Nanobody design against an Enterococcus LytTR family protein

An aspartate on a helix, its acidic side chain facing the binder, was the most distinctive residue of this site on a LytTR family DNA-binding domain-containing protein from Enterococcus. The binder was a nanobody (VHH) of 118 residues. All structures and binding outcomes described here were computed, not measured.

Target sequence: MKDSQTEKNQIQKVLNSCHQKTFIDRLPNQRHLSFLMGSRSIRVDISTIYFIETSPTPHKLILYGEDIMYEFYGKMDDLTDEYPELLRVHKSFLINPHQIKSIDYKSRTIIFPEEYSCNFPLVKTKLLKKMFHN

Starting nanobody: EVQLVESGGGLVQPGGSLRLSCAASGYTSNIIRVGWYRQAPGKGREFVAAIIVDVDERYADSVKGRFTISRDNSKNTVYLQMNSLRAEDTAVYYCAAIVAGRGFRAYWGQGTQVTVSS

In silico complex, binder last:
């Protein structure tokens, strides 16, 4: 027979966790980017994403983030449409502006943590300066 | 600071039309994208349409040919003309503005209910 007090304590821990998730889910912004990888549905917290790029493999994308890397089927335009929190800087790159570590304007390179980087075209220079440096 | 107010939702019969408005106020000169999203009961948020600076308008496949997004810069307002409405278009419709001028921020409106029912 289970201990009623121990069960109530476990339920309270679950409720506290659910309360935090419910509060986050109530915000109008999506907090997660979702995709299928084989038979699994993967959810990634958008705040942990550095950027997404087109894969050399046709019809696939590669997501880089905090201690994660995923390759999955997807279209860059679909992600750009669905996730306004991310910035399309290049036909091949969709970035998280809040994860930018530095921008090298001479080489036109955006530097993320863990030494990840991607390029941007000259026409995006003014936008990136305005966004990143005020 | 950008504030967005949606309006124009309501009850309409299948095949009918509605026009949604998203009025923007505040620091609107650095808006680079305005989009419409919808959320039906028990479902996640779904992209509907967007106007993007220097890029053609974008539409979800499910609304192409039926919905038209447009902008009236003199009123800082974006419209979503919804024609040939179907029951599956029933949702709360939200507009979102992406501002890139002092950082990068997404601002969302409060939503407007669209109900398509006979």
């Amino acid at each position: 027979m289970k201990d009623s007090q121990t069960e109530k304590n476990q339920i309270q821990k679950v409720l506290n966790s659910c309360h935090q998730k419910t509060f986050i889910d109530r915000l109008p912004n999506q907090r997660h980017l979702s995709f299928l990888m084989g038979s699994r549905s993967i959810r990634v917290d958008i705040s942990t994403i550095y950027f997404i790029e087109t894969s050399p493999t046709p019809h696939k994308l590669i997501l880089y983030g905090e201690d994660i890397m995923y390759e999955f089927y997807g279209k860059m335009d679909d992600l750009t449409d669905e996730y306004p929190e991310l910035l399309r800087v290049h036909k091949s790159f969709l970035i998280n502006p809040h994860q930018i570590k530095s921008i090298d304007y001479k080489s036109r390179t955006i530097i993320f943590p863990e030494e990840y980087s991607c390029n941007f075209p000259l026409v995006k220079t003014k936008l990136l300066k305005k966004m990143f440096h005020n | 600071e950008v504030q967005l107010v949606e309006s124009g939702g309501g009850l309409v019969q299948p095949g009918g039309s509605l026009r949604l408005s998203c009025a923007a106020s505040g620091y609107t000169s650095n808006i680079i994208r305005v989009g419409w999203y919808r959320q039906a009961p028990g479902k996640g948020r779904e992209f509907v349409a967007a106007i993007i600076v220097d890029v053609d308008e974008r539409y979800a496949d499910s609304v192409k040919g039926r919905f038209t997004i447009s902008r009236d810069n003199s009123k800082n307002t974006v419209y979503l003309q919804m024609n040939s409405l179907r029951a599956e278009d029933t949702a709360v419709y939200y507009c979102a503005a992406i501002v890139a001028g002092r950082g990068f921020r997404a601002y969302w409106g409060q939503g407007t209910q669209v109900t398509v029912s006979s």

Residues are numbered sequentially along each chain, not by an antibody scheme. The aspartate was target D81, and in the starting model nanobody R33, Y37, F47 and R58 gathered around it. Nearby, target P84 lay against nanobody Y37, I98 and W108. The nanobody's CDR3 loop also reached a largely nonpolar patch containing target L87, P97 and M131, close to the target's C-terminus. Each variant made one swap in the nanobody and was compared with the running best, initially the starting design.

1. I98F, in CDR3, was predicted to weaken binding severely. Isoleucine had rested against target P84, whereas with phenylalanine the complex could not be modelled with confidence. A proline ring offers a good nonpolar surface, but the space beside this one was probably too tight for an aromatic side chain. The swap was dropped.

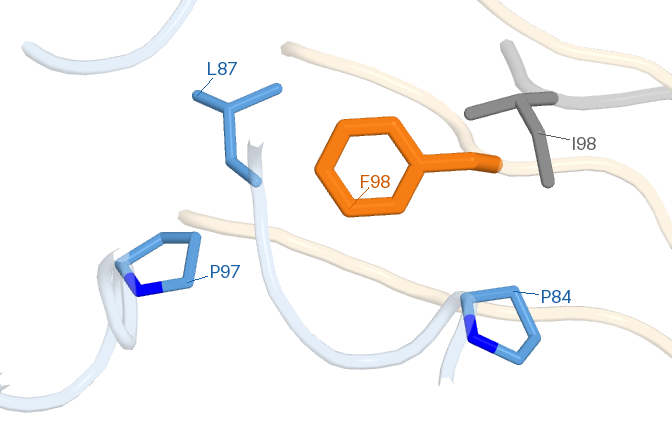
I98F beside target P84, L87 and P97, with the old side chain in gray, the new one in orange and target residues in blue. Throughout, dashed lines are the polar contacts of just the one model drawn; some don't hold up in repeat predictions, and the text doesn't count them.

2. With R33Y, in CDR1, computed binding went down sharply. The arginine had formed hydrogen bonds to the backbone of target T80 and D81, along with a salt bridge to D81. The tyrosine variant gave no reliable binding arrangement. A rigid, neutral ring presumably could not stand in for a flexible, positively charged chain reaching toward backbone oxygens, and R33 stayed.

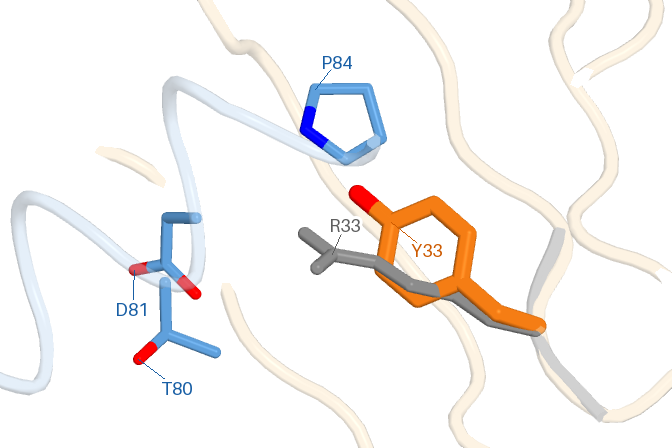
R33Y laid onto the earlier design's pose, with target T80, D81 and P84.

3. R58L, in CDR2, ranked far worse than the starting design. R58 had lain against target D77 and D81 and paired with the charge of D81. With leucine there, the nanobody's placement became uncertain. Leucine cannot form side-chain hydrogen bonds, so it may have covered an acidic surface while offering it no polar partner. The starting design remained the running best.

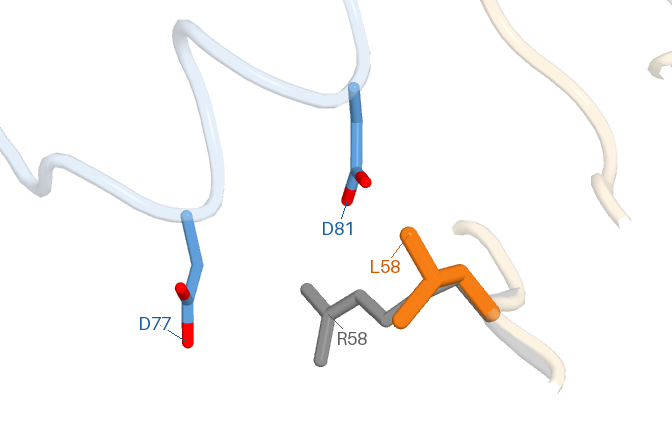
R58L laid onto the earlier design's pose, near target D77 and D81.

4. The predicted effect of I98V, in CDR3, was positive. Valine sat against target P84 just as isoleucine had, so the contacts alone did not explain the gain. It keeps the branched, nonpolar shape with one carbon fewer, which, given the phenylalanine result, suggested a cramped spot that suited a smaller residue. This variant became the running best.

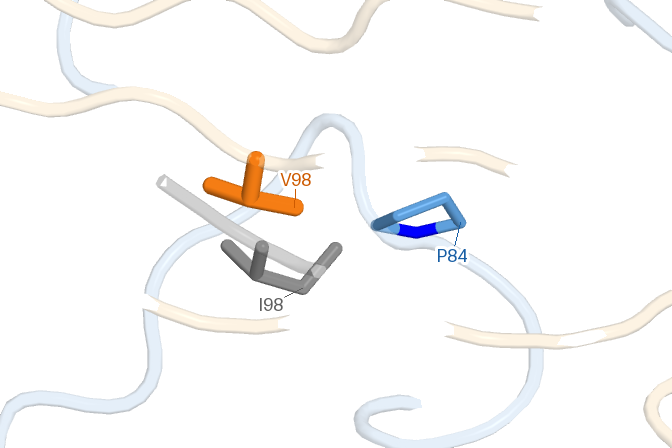
I98V next to target P84.

5. Computed binding went up with G101L, also in CDR3. Glycine had only grazed target K130, M131 and N134, while leucine settled against K130, whose long hydrocarbon stem can serve as a packing surface. Nanobody A100 also came to rest on target M131. These additions apparently outweighed the loss of nanobody R33's salt bridge to target D81 and of a contact between nanobody Y94 and target P28. L101 was carried forward with V98.

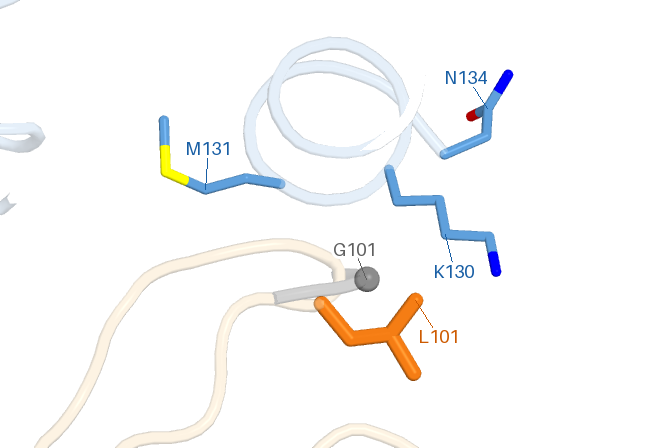
G101L with target K130, M131 and N134.

6. R58Y, in CDR2, had a large negative predicted effect. Where arginine had spanned target D77 and D81 and made a salt bridge to the latter, tyrosine left no trustworthy model of the complex. Its hydroxyl can donate a hydrogen bond, but at the end of a bulky, stiff ring it may have been poorly placed to reach D81. The running best kept R58.

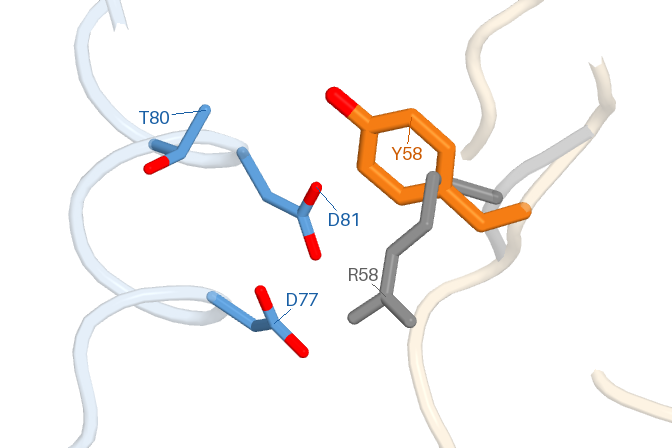
R58Y laid onto the earlier design's pose, with target D77, T80 and D81.

7. G103D, in CDR3, sent computed binding steeply down. The glycine's backbone had been hydrogen-bonded to that of target M131, but aspartate held no consistent contact, and the nanobody shifted on the target. Nanobody R102 lost its backbone hydrogen bond to target K130, and nanobody A100 came away from M131. Renewed packing and a salt bridge between nanobody R33 and target D81 did not compensate. Glycine probably allowed a close approach or a loop shape that a side chain disrupted, and it was retained.

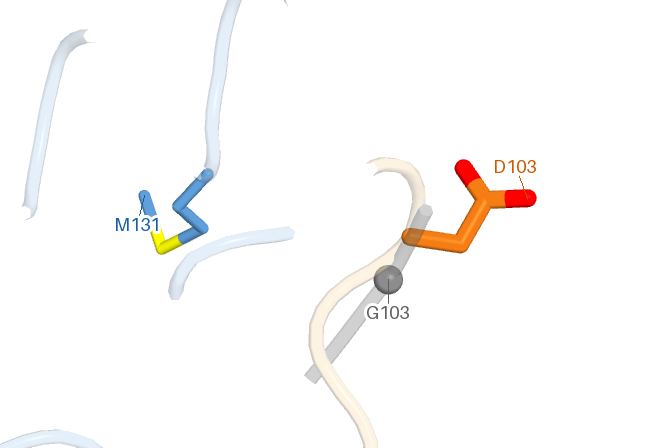
G103D near target M131.

8. The R102T variant, changed in CDR3, ranked much worse. Threonine preserved arginine's packing against target N134 but not its backbone hydrogen bond to target K130, and nanobody A100 again lost M131. New contacts from nanobody N30, Y94 and W108, to target K130, P28 and N29 respectively, were not enough. Threonine branches right beside the backbone, which may have pulled this stretch of loop out of alignment. The swap was not kept.

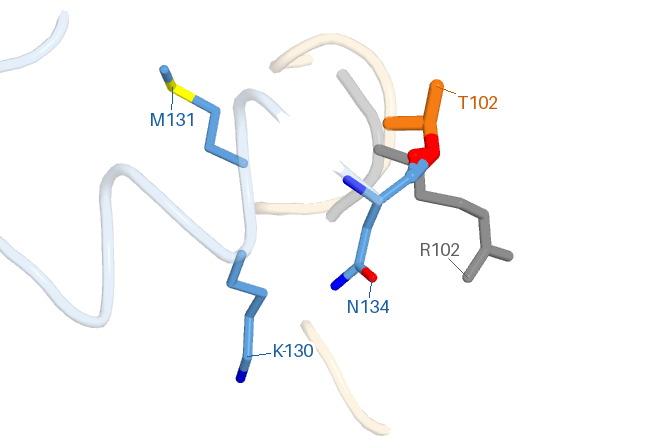
R102T with target K130, M131 and N134.

9. G103W, in CDR3, was predicted to weaken binding greatly. The backbone hydrogen bond to target M131 gave way to a marginal contact, and the nanobody moved. Its R102 and A100 lost their holds on target K130 and M131, and its R33 lost the hydrogen bond to the D81 backbone. Nanobody N30, R45 and Y94 found other contacts, to little avail. Since a small acidic residue and a large aromatic one disrupted the same bonds, the likely requirement was glycine itself, which stayed.

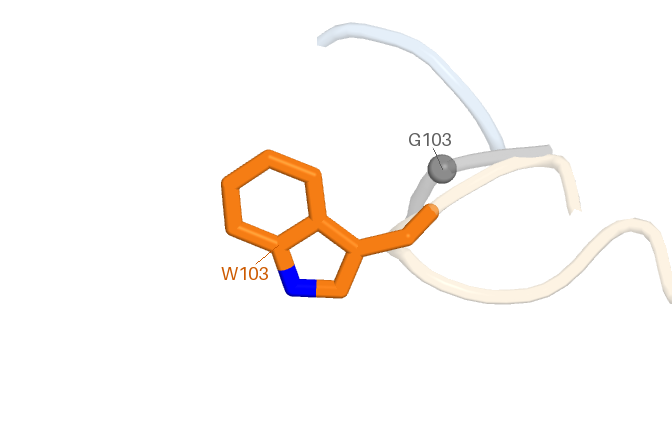
G103W, with the old binder laid onto the new pose and no target residue close enough to be drawn.

10. L101Q, in CDR3, left computed binding about level. Glutamine lay against target K130 as leucine had. Elsewhere, nanobody F47 and Y94 picked up target E82 and P28, while nanobody R58 slipped off target D77. Position 101 seemed to need a side chain long enough to meet the lysine, whether or not its tip was polar. L101 remained in the running best.

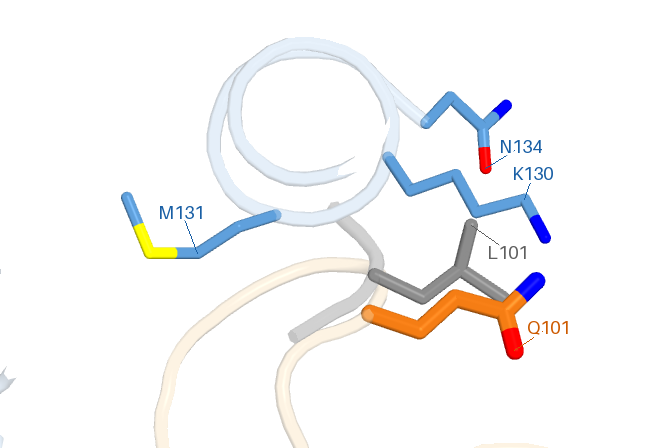
L101Q with target K130, M131 and N134.

11. For F104S, in CDR3, the predicted effect was strongly negative. Phenylalanine had nestled among target E85, L86, L87, P97 and M131, with its backbone hydrogen-bonded to target H98. The serine variant could not be placed confidently on the target. A small hydroxyl side chain would leave this mostly nonpolar patch uncovered, so the ring was probably a main anchor. F104 was kept.

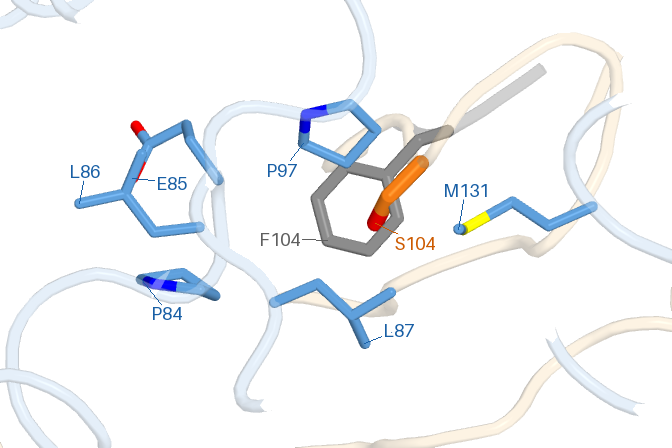
F104S among target P84, E85, L86, L87, P97 and M131.

12. A106V, in CDR3, was predicted to strengthen binding. Alanine had scarcely reached target N29 and P84, whereas valine made firm contact with P84 and E85. Its extra methyl groups plausibly filled a gap against the proline ring and the glutamate's stem, at the apparently modest cost of nanobody F104's contact with target L86. V106 joined V98 and L101 in the running best.

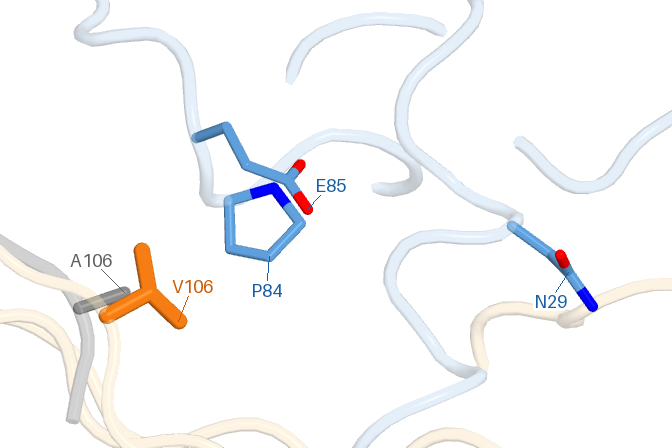
A106V with target N29, P84 and E85.

13. N30S, in CDR1, ranked about the same as the running best. The asparagine had been hydrogen-bonded to target K130 in the starting model, but by this stage it only brushed that residue, and serine made no lasting contact. Nanobody R58 gained a salt bridge to target D77 without evident benefit. Position 30 appeared peripheral, and the swap was not adopted.

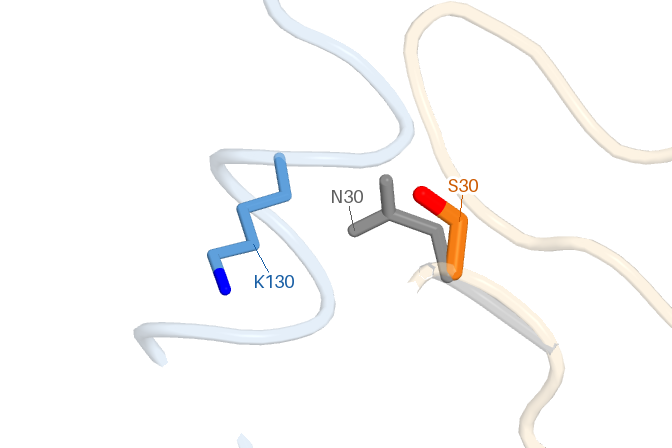
N30S near target K130.

14. The predicted effect of R102Q, in CDR3, was neutral. Glutamine kept both the backbone hydrogen bond to target K130 and the packing on N134, and it added a hydrogen bond to the N134 backbone. The positive charge therefore looked dispensable. Unlike threonine, arginine and glutamine are unbranched near the main chain, which may be why both preserved the backbone pairing. R102 stayed in place.

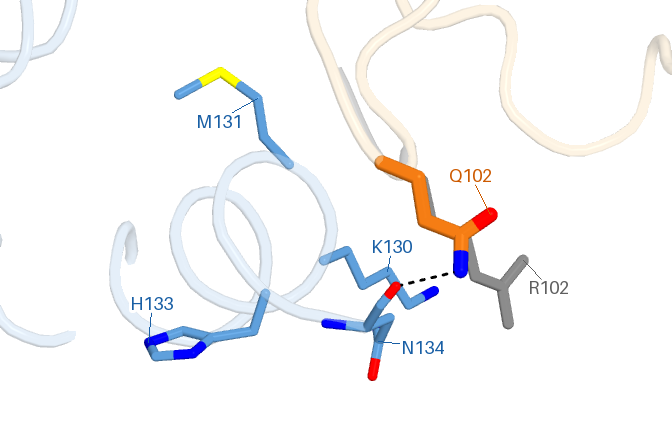
R102Q with target K130, M131, H133 and N134.

15. With R58T, in CDR2, computed binding hardly moved. Threonine gave up arginine's contact with target D77 and its salt bridge to D81, but it still lay against D81 and formed a hydrogen bond to it. Nanobody R33 meanwhile regained its own salt bridge to D81. Set beside leucine and tyrosine, which were tried in earlier backgrounds, this suggested that position 58 needed a well-placed hydrogen-bond donor more than a charge. The running best was unchanged.

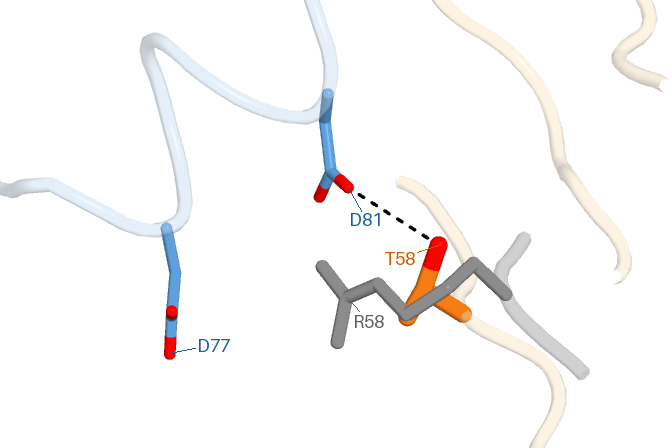
R58T beside target D77 and D81.

16. R33K, in CDR1, was predicted neither to strengthen nor to weaken binding appreciably. Arginine had bonded to the backbone of both target T80 and D81. Lysine kept only the T80 bond, while nanobody F47 gained packing on target E82. A long, flexible, positive side chain seemed sufficient here, in keeping with the poor result for tyrosine. The running best retained R33.

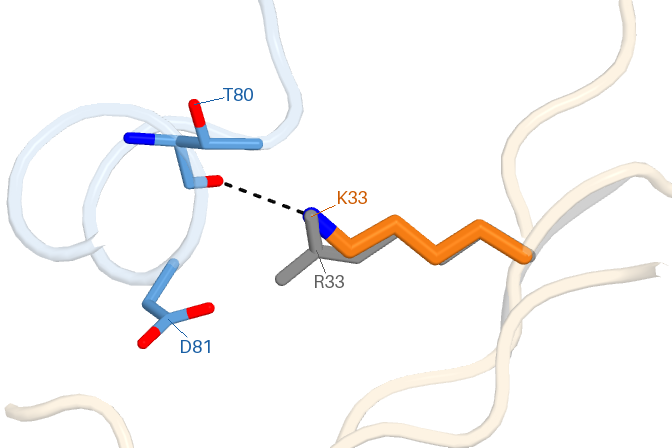
R33K beside target T80 and D81.

The best design overall was variant 12, which combined I98V, G101L and A106V, all in CDR3. It ranked far better than the starting design in predicted binding, and its interface was modelled with confidence.

Final nanobody: EVQLVESGGGLVQPGGSLRLSCAASGYTSNIIRVGWYRQAPGKGREFVAAIIVDVDERYADSVKGRFTISRDNSKNTVYLQMNSLRAEDTAVYYCAAVVALRGFRVYWGQGTQVTVSS

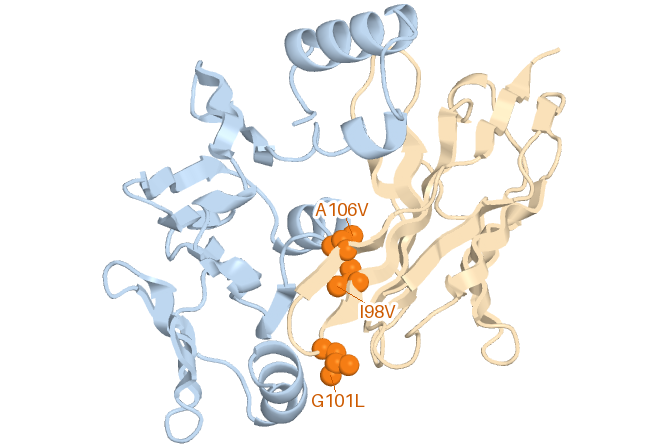
The final complex, with the target in pale blue, the binder in pale orange and the side chains that differ from the start as orange spheres.

Around target D81, the predictions favored polar partners of the right shape: arginine or lysine at nanobody position 33, and arginine or threonine at 58. They disfavored tyrosine at either position and leucine at 58. Nanobody framework residues Y37, R45, F47 and W108 supported the interface along target D81 to E85, but were never varied.

Against target P84, the predictions favored compact nonpolar side chains, with valine at both 98 and 106 and no bulky ring at 98. The aromatic ring belonged at 104, where phenylalanine covered target L87, P97 and M131 and serine was a very poor substitute.

Along target K130 to N134, they favored leucine or glutamine at 101, arginine or glutamine at 102, and glycine at 103. Threonine at 102 and either side chain tried at 103 broke the backbone pairing with target K130 or M131, and are best avoided. Overall, the predictions favored keeping that pairing and the F104 anchor intact while adjusting side-chain size around them.